The target is a phosphoribosyltransferase from Synechococcales.

Target sequence: MVQTALWPDRRHAGRALAQQLSNWCGRPQALVVGLPRGGIVVAAEVARQLRLPLASWAVRKLAHPHAPELALGAMAPGGVLIWDEDNARSYGLDSPQRQRLELEQRQELERRQQLYGDPPLAALRHRPLLVVDDGVATGLTVRAALQSLRQAEPNALVLAVPVIDRRVAAAIRPQLDGLVALAEVDDLWAVGAWYQRFEPVSDREVLRLMAAGNGDRASSAATAPRKERSDPI

Starting minibinder sequence: MTEEERIQALIRERLLGRYIPPPGADIVKVSVEVTDEEDGYDYVYEVETEDGDRYRLNFFYDKDDFDIILKNKKELER

This is the structural model for those sequences.
Amino acid sequence: MVQTALWPDRRHAGRALAQQLSNWCGRPQALVVGLPRGGIVVAAEVARQLRLPLASWAVRKLAHPHAPELALGAMAPGGVLIWDEDNARSYGLDSPQRQRLELEQRQELERRQQLYGDPPLAALRHRPLLVVDDGVATGLTVRAALQSLRQAEPNALVLAVPVIDRRVAAAIRPQLDGLVALAEVDDLWAVGAWYQRFEPVSDREVLRLMAAGNGDRASSAATAPRKERSDPI
Amino acid sequence: MTEEERIQALIRERLLGRYIPPPGADIVKVSVEVTDEEDGYDYVYEVETEDGDRYRLNFFYDKDDFDIILKNKKELER
Repeated sequence: MVQTALWPDRRHAGRALAQQLSNWCGRPQALVVGLPRGGIVVAAEVARQLRLPLASWAVRKLAHPHAPELALGAMAPGGVLIWDEDNARSYGLDSPQRQRLELEQRQELERRQQLYGDPPLAALRHRPLLVVDDGVATGLTVRAALQSLRQAEPNALVLAVPVIDRRVAAAIRPQLDGLVALAEVDDLWAVGAWYQRFEPVSDREVLRLMAAGNGDRASSAATAPRKERSDPI
Repeated sequence: MTEEERIQALIRERLLGRYIPPPGADIVKVSVEVTDEEDGYDYVYEVETEDGDRYRLNFFYDKDDFDIILKNKKELER
């Protein structure tokens, strides 16, 4: 089913999303965590509107080698690896094929972590984390990111996205302290279908947005908090 | 078959019909223009359905993300 786009682009969606997050504005120790690359565009706008620091958190899709539209798993920092076992088995990936894909994607994950300056897990401890992406279709990359970020023992872990598949939203909500979505939809298909313009986002654009939001890579956000705070979601 | 050609065939065969209203409409004409970009391949499809409706669909294959993105869709004059 083809749907009418809900937003002109990611920046407009980020502005709309921030309007639903006013209780986060200026929240002590809070950090907006964008999932690169497209999610950083939305996250940068949210961070700007809420006057919060911005960080990235690298994630990688594990896609079928000959059918990139088939997401079979995901990878995130902290040794997180998720396979959709039913689909991976159904599409015939044997152990050596999985290992090769894992190696390739781990290399790219590490490249992105270094290039974008992802904070170390220790810097996230006790912080309220507002995780932002441009949309959630299968949920594999978001699940990997959330599992990864949980290792830091954040004060709160909230997901905010413009659009999410309704079934996926229900499935991931137990892993979250909160979920804010502008639209929960049936049969999402592809995130880009909900935007008029959904341009690919380059490493250069990510770096530009990170620099504009925080100076160089949210360096103030990397400082561990001295006090624990108990704030509502 | 090159990576570009493989992705083009995949879009034509598995994705194109999903984005033409109504989904599954019979396509009677298809053309594509492919441009090499720094980070991938840009595919501009022009499609005509059996009912005479025409669309332009712009896909991008992102080599870094191993992902096919629908950048935009536009209905064209008949």

Every structure and change in binding described here is predicted by computation, not measured.

## Design 1: R18L, F60Y, K71N

Together, R18L, F60Y and K71N give a large predicted loss against the starting binder, which remains the reference. There, binder Arg18 rests on target Trp189 and binder Phe60 on target Pro200. Binder Lys71 pairs its backbone with target Phe198, forms a salt bridge with Glu199 and touches Pro200. Asparagine cannot keep that charge pair, but the variant has no reliable bound structure, and no single substitution can be blamed.

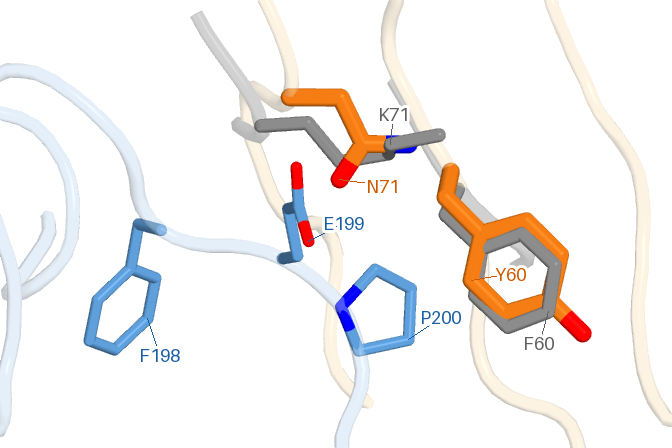
K71N and F60Y near target Phe198, Glu199 and Pro200, with old side chains gray, new ones orange and target residues blue. Throughout, dashed lines are the polar contacts of just the one model drawn; the text counts only contacts that most of the models share.

## Design 2: D65N, F66L

D65N with F66L brings a predicted loss. The binder's loop residue Asp65 forms salt bridges with target Arg37, Arg60 and Arg112, whereas neutral Asn65 only hydrogen-bonds to Arg60 and Arg112. Binder Phe66 lies against target Ala63, Pro65 and Pro68, while the smaller leucine just grazes Pro68. Either weakened interaction could be responsible.

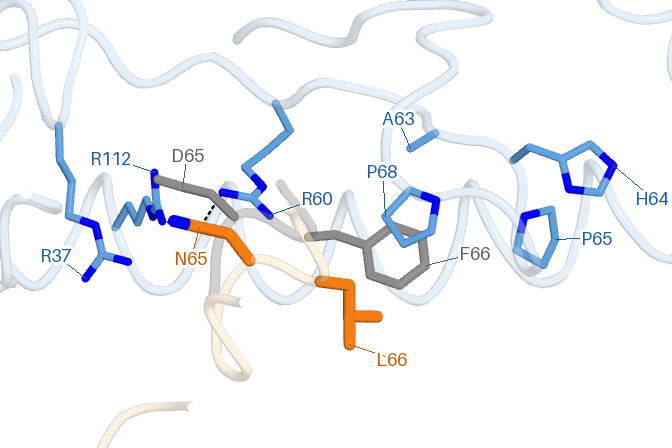
D65N and F66L among target Arg37, Arg60, Ala63, Pro65, Pro68 and Arg112.

## Design 3: I7Y

The helix substitution I7Y yields a predicted gain and becomes the reference. Both side chains sit against target Pro68, and an aromatic face may suit the proline ring better. Elsewhere, binder Pro21 picks up target Val2, while binder Asp64 loses its backbone hydrogen bond to target Arg60.

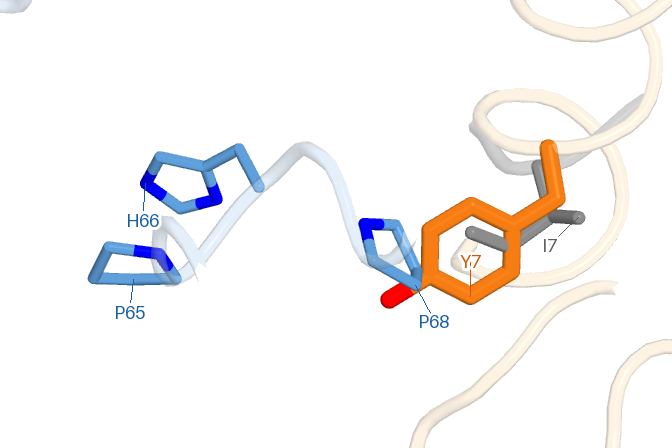
I7Y beside target Pro65, His66 and Pro68.

## Design 4: D62T

With D62T alone, the result is a large predicted loss. In the reference, Asp62 on the binder's third strand forms a salt bridge with target Arg37. The variant cannot be placed on the target with confidence, but threonine is uncharged, so the missing salt bridge is a likely cause.

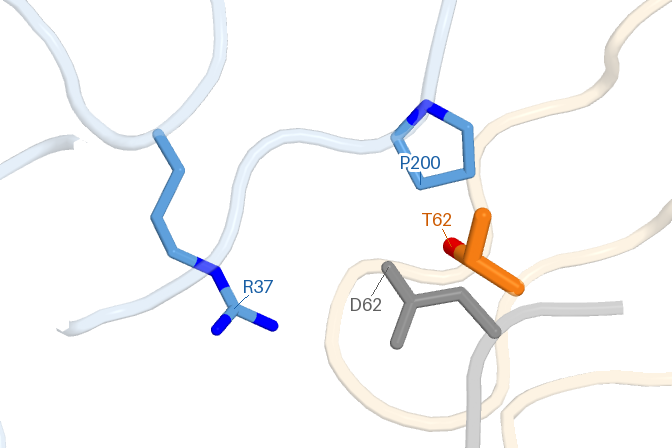
D62T with target Arg37 and Pro200.

## Design 5: Y19F, F66Q

Pairing Y19F with F66Q produces a predicted gain, and both are carried forward. Binder Phe19 keeps the tyrosine's contacts with target Ala190 and Ala193, so the hydroxyl seems dispensable. Binder Gln66 trades packing on target Ala63, Pro65 and Pro68 for a hydrogen bond to Gln105.

The backbone bond from binder Asp64 to target Arg60 returns, binder Lys71 settles against target Phe198, and binder Leu15 leaves target Glu69. Neither substitution is tested alone, so the credit belongs to the pair.

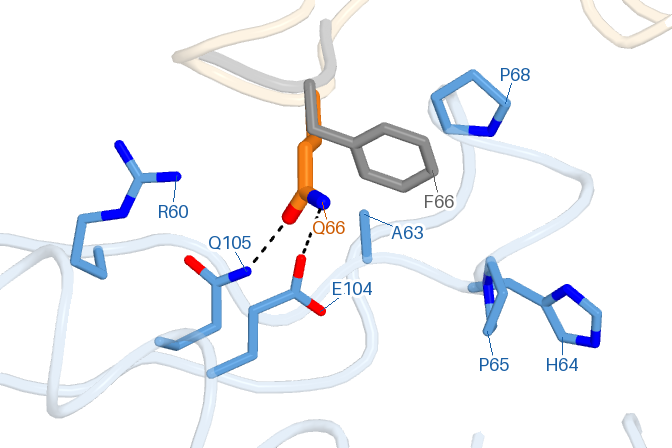
F66Q near target Ala63, Pro65, Pro68 and Gln105.

## Design 6: V34I, D36P, D67E

V34I, D36P and D67E add up to a predicted loss. Binder positions 34 and 36, on the first strand, have no lasting target contact before or after. Binder Glu67 preserves the salt bridge to target Lys61, though binder Phe19 slips off target Ala193. Proline lacks a backbone amide hydrogen and may disturb the strand.

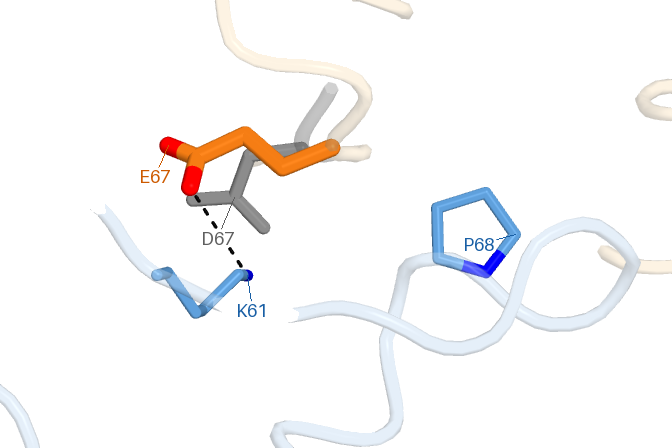
D67E beside target Lys61 and Pro68.

## Design 7: L10K, Y61S, Q66N

Combining L10K, Y61S and Q66N leads to a large predicted loss, with no dependable model of the complex. In the reference, binder Leu10 lies on target Ala67 and Glu69, binder Tyr61 on target Pro68, and binder Gln66 reaches target Gln105. Putting a charge at a packing position, removing a ring and shortening an amide side chain could each contribute.

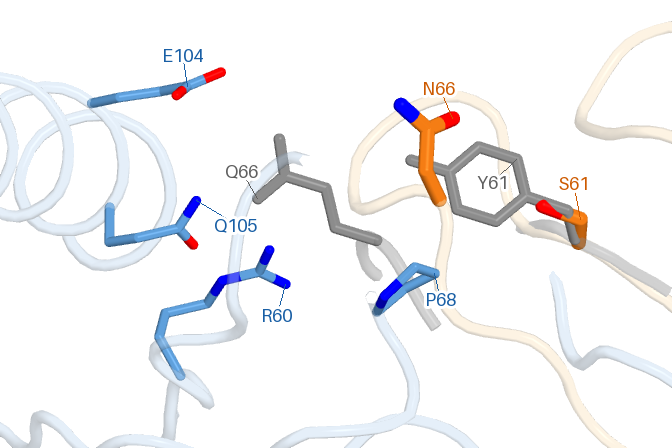
Q66N and Y61S, overlaid on the reference pose, near target Arg60, Pro68, Glu104 and Gln105.

## Design 8: K73R

K73R leaves predicted binding about the same and is not kept. On the binder's fourth strand, Lys73 only brushes target Val2 and Gln3. Arginine lies against Val2 and hydrogen-bonds to the Gln3 backbone, but this closer contact brings no evident benefit.

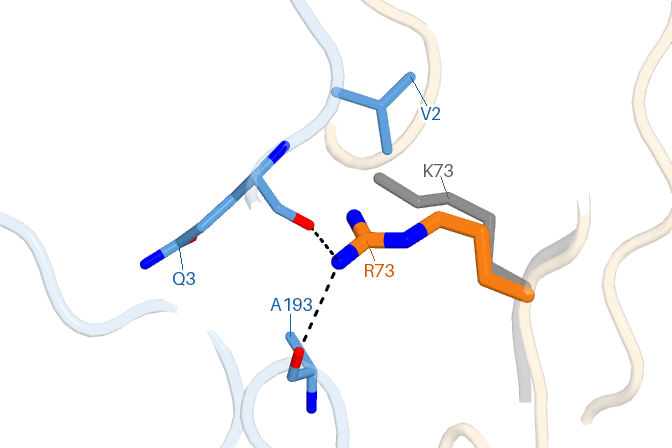
K73R with target Val2, Gln3 and Ala193.

## Design 9: D42E, D64L

For D42E with D64L, the outcome is a predicted loss. Binder position 42 makes no persistent target contact in either form. In the binder's loop, Leu64 gives up the salt bridge to target Arg37, keeps the backbone bond to Arg60 and meets Glu108. Packing also disappears between binder Ile68 and target Pro68, and between binder Lys71 and target Phe198. These losses may outweigh the new contact.

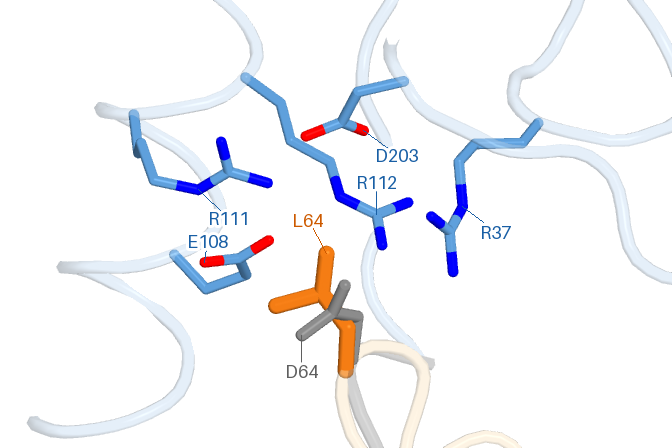
D64L among target Arg37, Glu108, Arg111, Arg112 and Asp203.

## Design 10: Q8G, P21Y, D64L

Q8G, P21Y and D64L give a predicted gain, making this the new reference. Binder position 8 has no stable target contact as either residue. In the loop after the helix, binder Tyr21 covers target Met1 as well as the Val2 that proline touches. Binder Leu64 replaces the salt bridge with packing against target Arg37 and Glu108, and the backbone bond to target Arg60 now comes from binder Asp65.

Since D64L also appears in design 9, it is not clearly helpful in itself. The tyrosine's broader contact is a plausible contributor, but is not isolated.

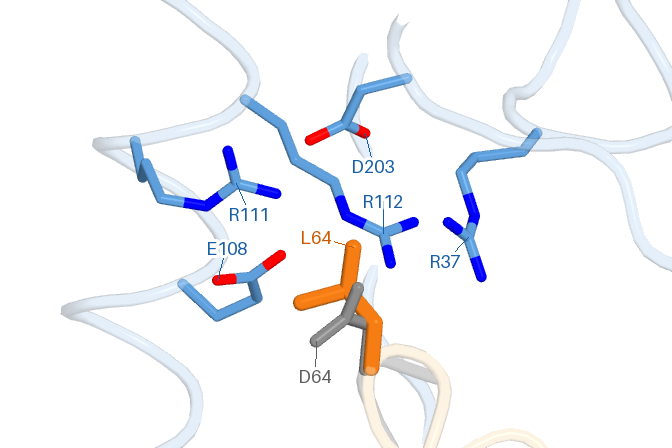
D64L with target Arg37, Glu108 and Arg112 nearby.

## Design 11: E50S

After E50S, predicted binding is essentially unchanged, and the reference stands. Neither side chain at this binder loop position engages the target consistently. Binder Leu10 loses its contact with target Glu69, at no apparent cost.

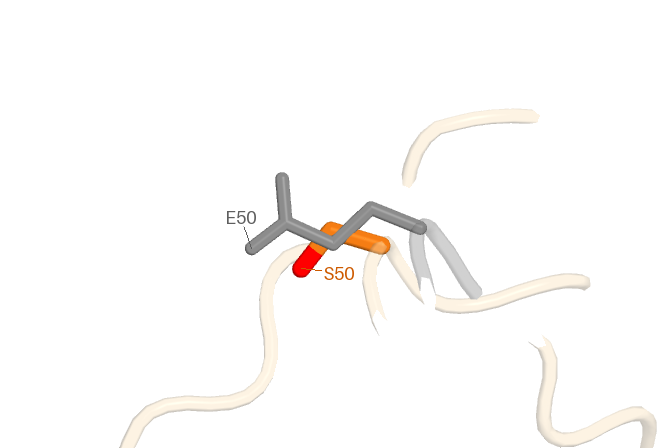
E50S, with no target residue close enough to draw.

## Design 12: Y21F, L64I

Y21F and L64I make no appreciable difference to predicted binding and are not adopted. Binder Phe21 holds target Met1 but not Val2, and binder Ile64 holds target Arg37 but not Glu108. Binder Leu15 regains target Glu69. Similar side chains appear tolerated at both positions.

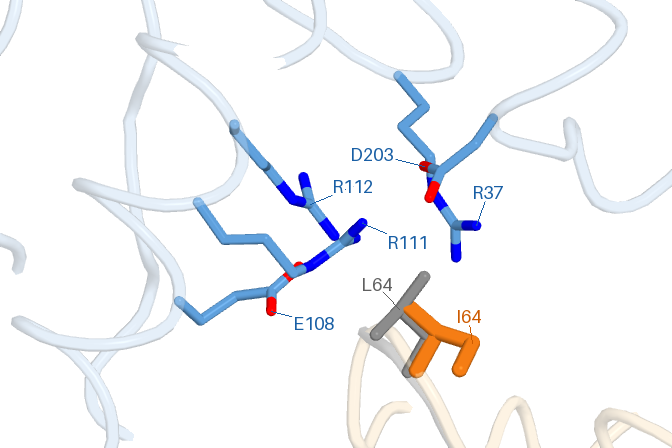
L64I near target Arg37, Glu108 and Arg112.

## Design 13: I11G, V30I, D67E

The set I11G, V30I and D67E shows a large predicted loss. Binder Glu67 still pairs with target Lys61, and binder position 30 remains outside the interface. Binder Ile11 has no regular target contact, and its replacement only skims target His66.

Along the same helix, however, binder Leu10 loses target Ala67 and Glu69, and binder Phe19 loses target Trp189. Glycine at position 11 may loosen the helix or remove its support within the binder.

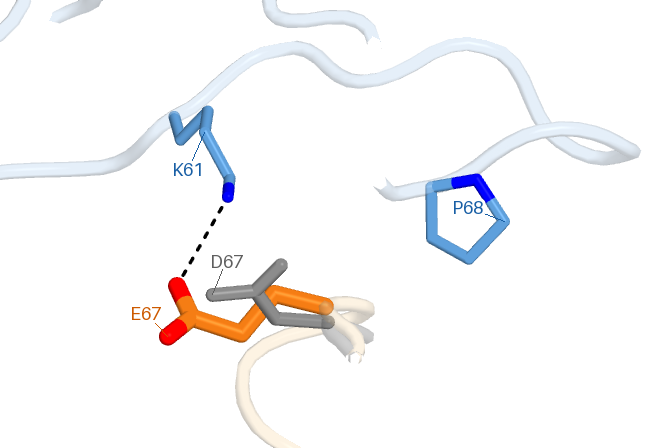
D67E next to target Lys61 and Pro68.

## Design 14: R18K

R18K is neutral for predicted binding, so the reference keeps its arginine. Either side chain at this binder helix position leans on target Trp189, probably because both offer a long aliphatic stem and a positive charge to the indole ring.

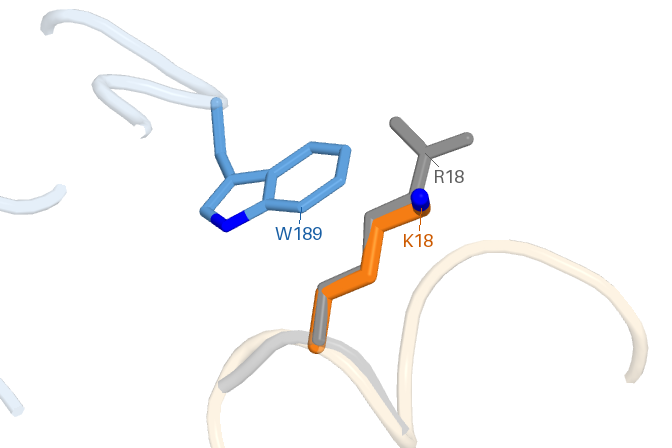
R18K beside target Trp189.

## Design 15: V34I, D67E

With V34I and D67E, predicted binding stays level, and neither is retained. Binder position 34 still does not engage the target, and either acid at binder position 67 pairs with target Lys61. This points toward D36P as the cause of the loss in design 6, although the reference has since changed. It also shifts suspicion in design 13 onto I11G or V30I.

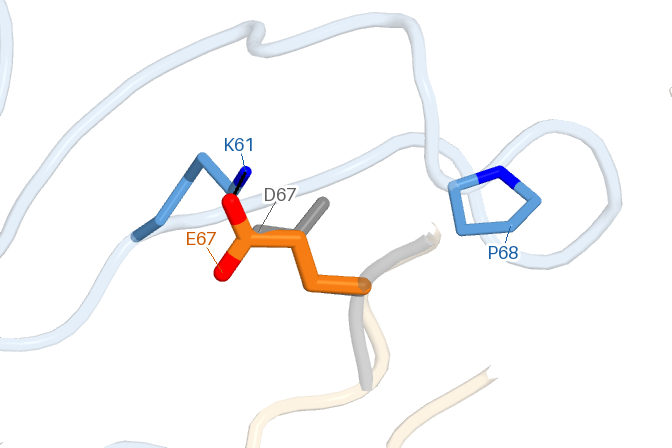
D67E with target Lys61 and Pro68.

## Design 16: R6Y, I11G, L57F

R6Y, I11G and L57F result in a predicted loss, despite new contacts. Binder Tyr6 rests on target His66 and hydrogen-bonds to its backbone, where arginine hardly reaches. Binder Phe57 newly meets target Val2, and binder Lys73 bonds to the backbone of target Ala193.

Against that, binder Tyr21 loses target Met1, and binder Leu10 again loses target Ala67 and Glu69. Binder Gly11 has no sustained target contact here, but both designs containing it dislodge Leu10, which suggests an indirect effect through the helix.

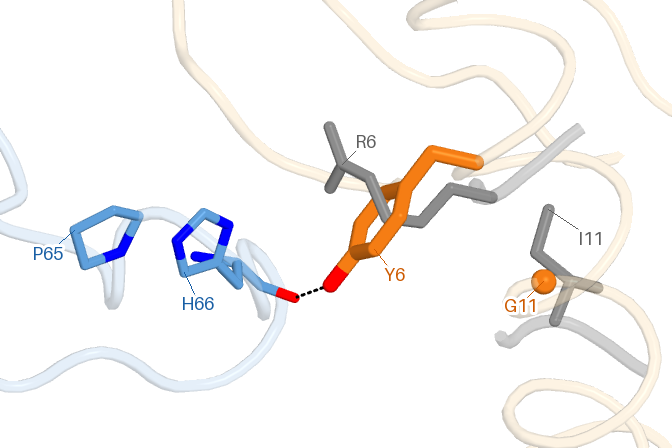
R6Y and I11G near target Pro65 and His66.

## The final design and what the target wants

Design 10 is the best overall, with a large predicted gain over the start. It carries I7Y, Q8G, Y19F, P21Y, D64L and F66Q.

Final sequence: MTEEERYGALIRERLLGRFIYPPGADIVKVSVEVTDEEDGYDYVYEVETEDGDRYRLNFFYDKLDQDIILKNKKELER

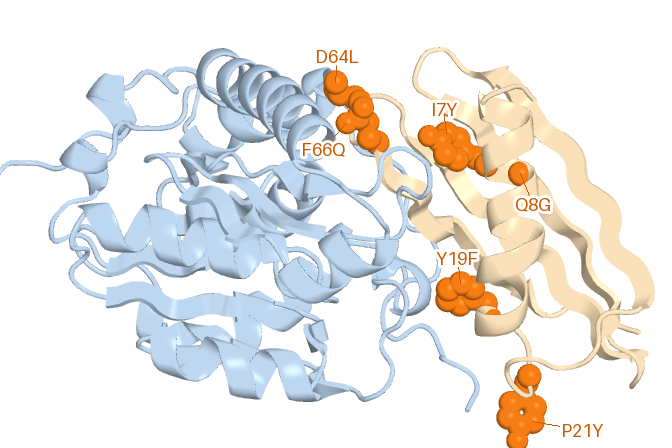
The whole final complex, with the target pale blue, the binder pale orange and side chains that differ from the start as orange spheres.

The predictions favor acidic binder residues facing the target's basic patch: Asp62 for target Arg37, Asp65 for target Arg37, Arg60 and Arg112, and either acid at position 67 for target Lys61. The evidence is cleanest for Asp62, which is tested alone. Nearby, binder position 64 can be leucine or isoleucine in the final background, and glutamine at 66 supplies a hydrogen bond to target Gln105.

Around target Pro68, they favor aromatic and aliphatic packing from binder Tyr7, Tyr61 and Ile68. Binder Leu10 covers the adjacent target Ala67 and Glu69, and binder Arg14 pairs with that glutamate. Arginine or lysine at binder position 18 suits target Trp189, while rings at binder positions 19 and 21 fit the target's Trp189, Ala190 and Ala193 patch and its N-terminus, respectively. Binder Phe60, Ile69 and Lys71 hold the target stretch from Phe198 to Pro200 through packing, backbone pairing and a salt bridge.

The predictions disfavor removing the charge at binder position 62. Less directly, from combined substitutions, they argue against neutralizing Asp65 or Lys71, shrinking Tyr61, charging position 10, and placing glycine at 11 or proline at 36. Those last two cases suggest that residues supporting the binder's fold can matter even with little or no target contact.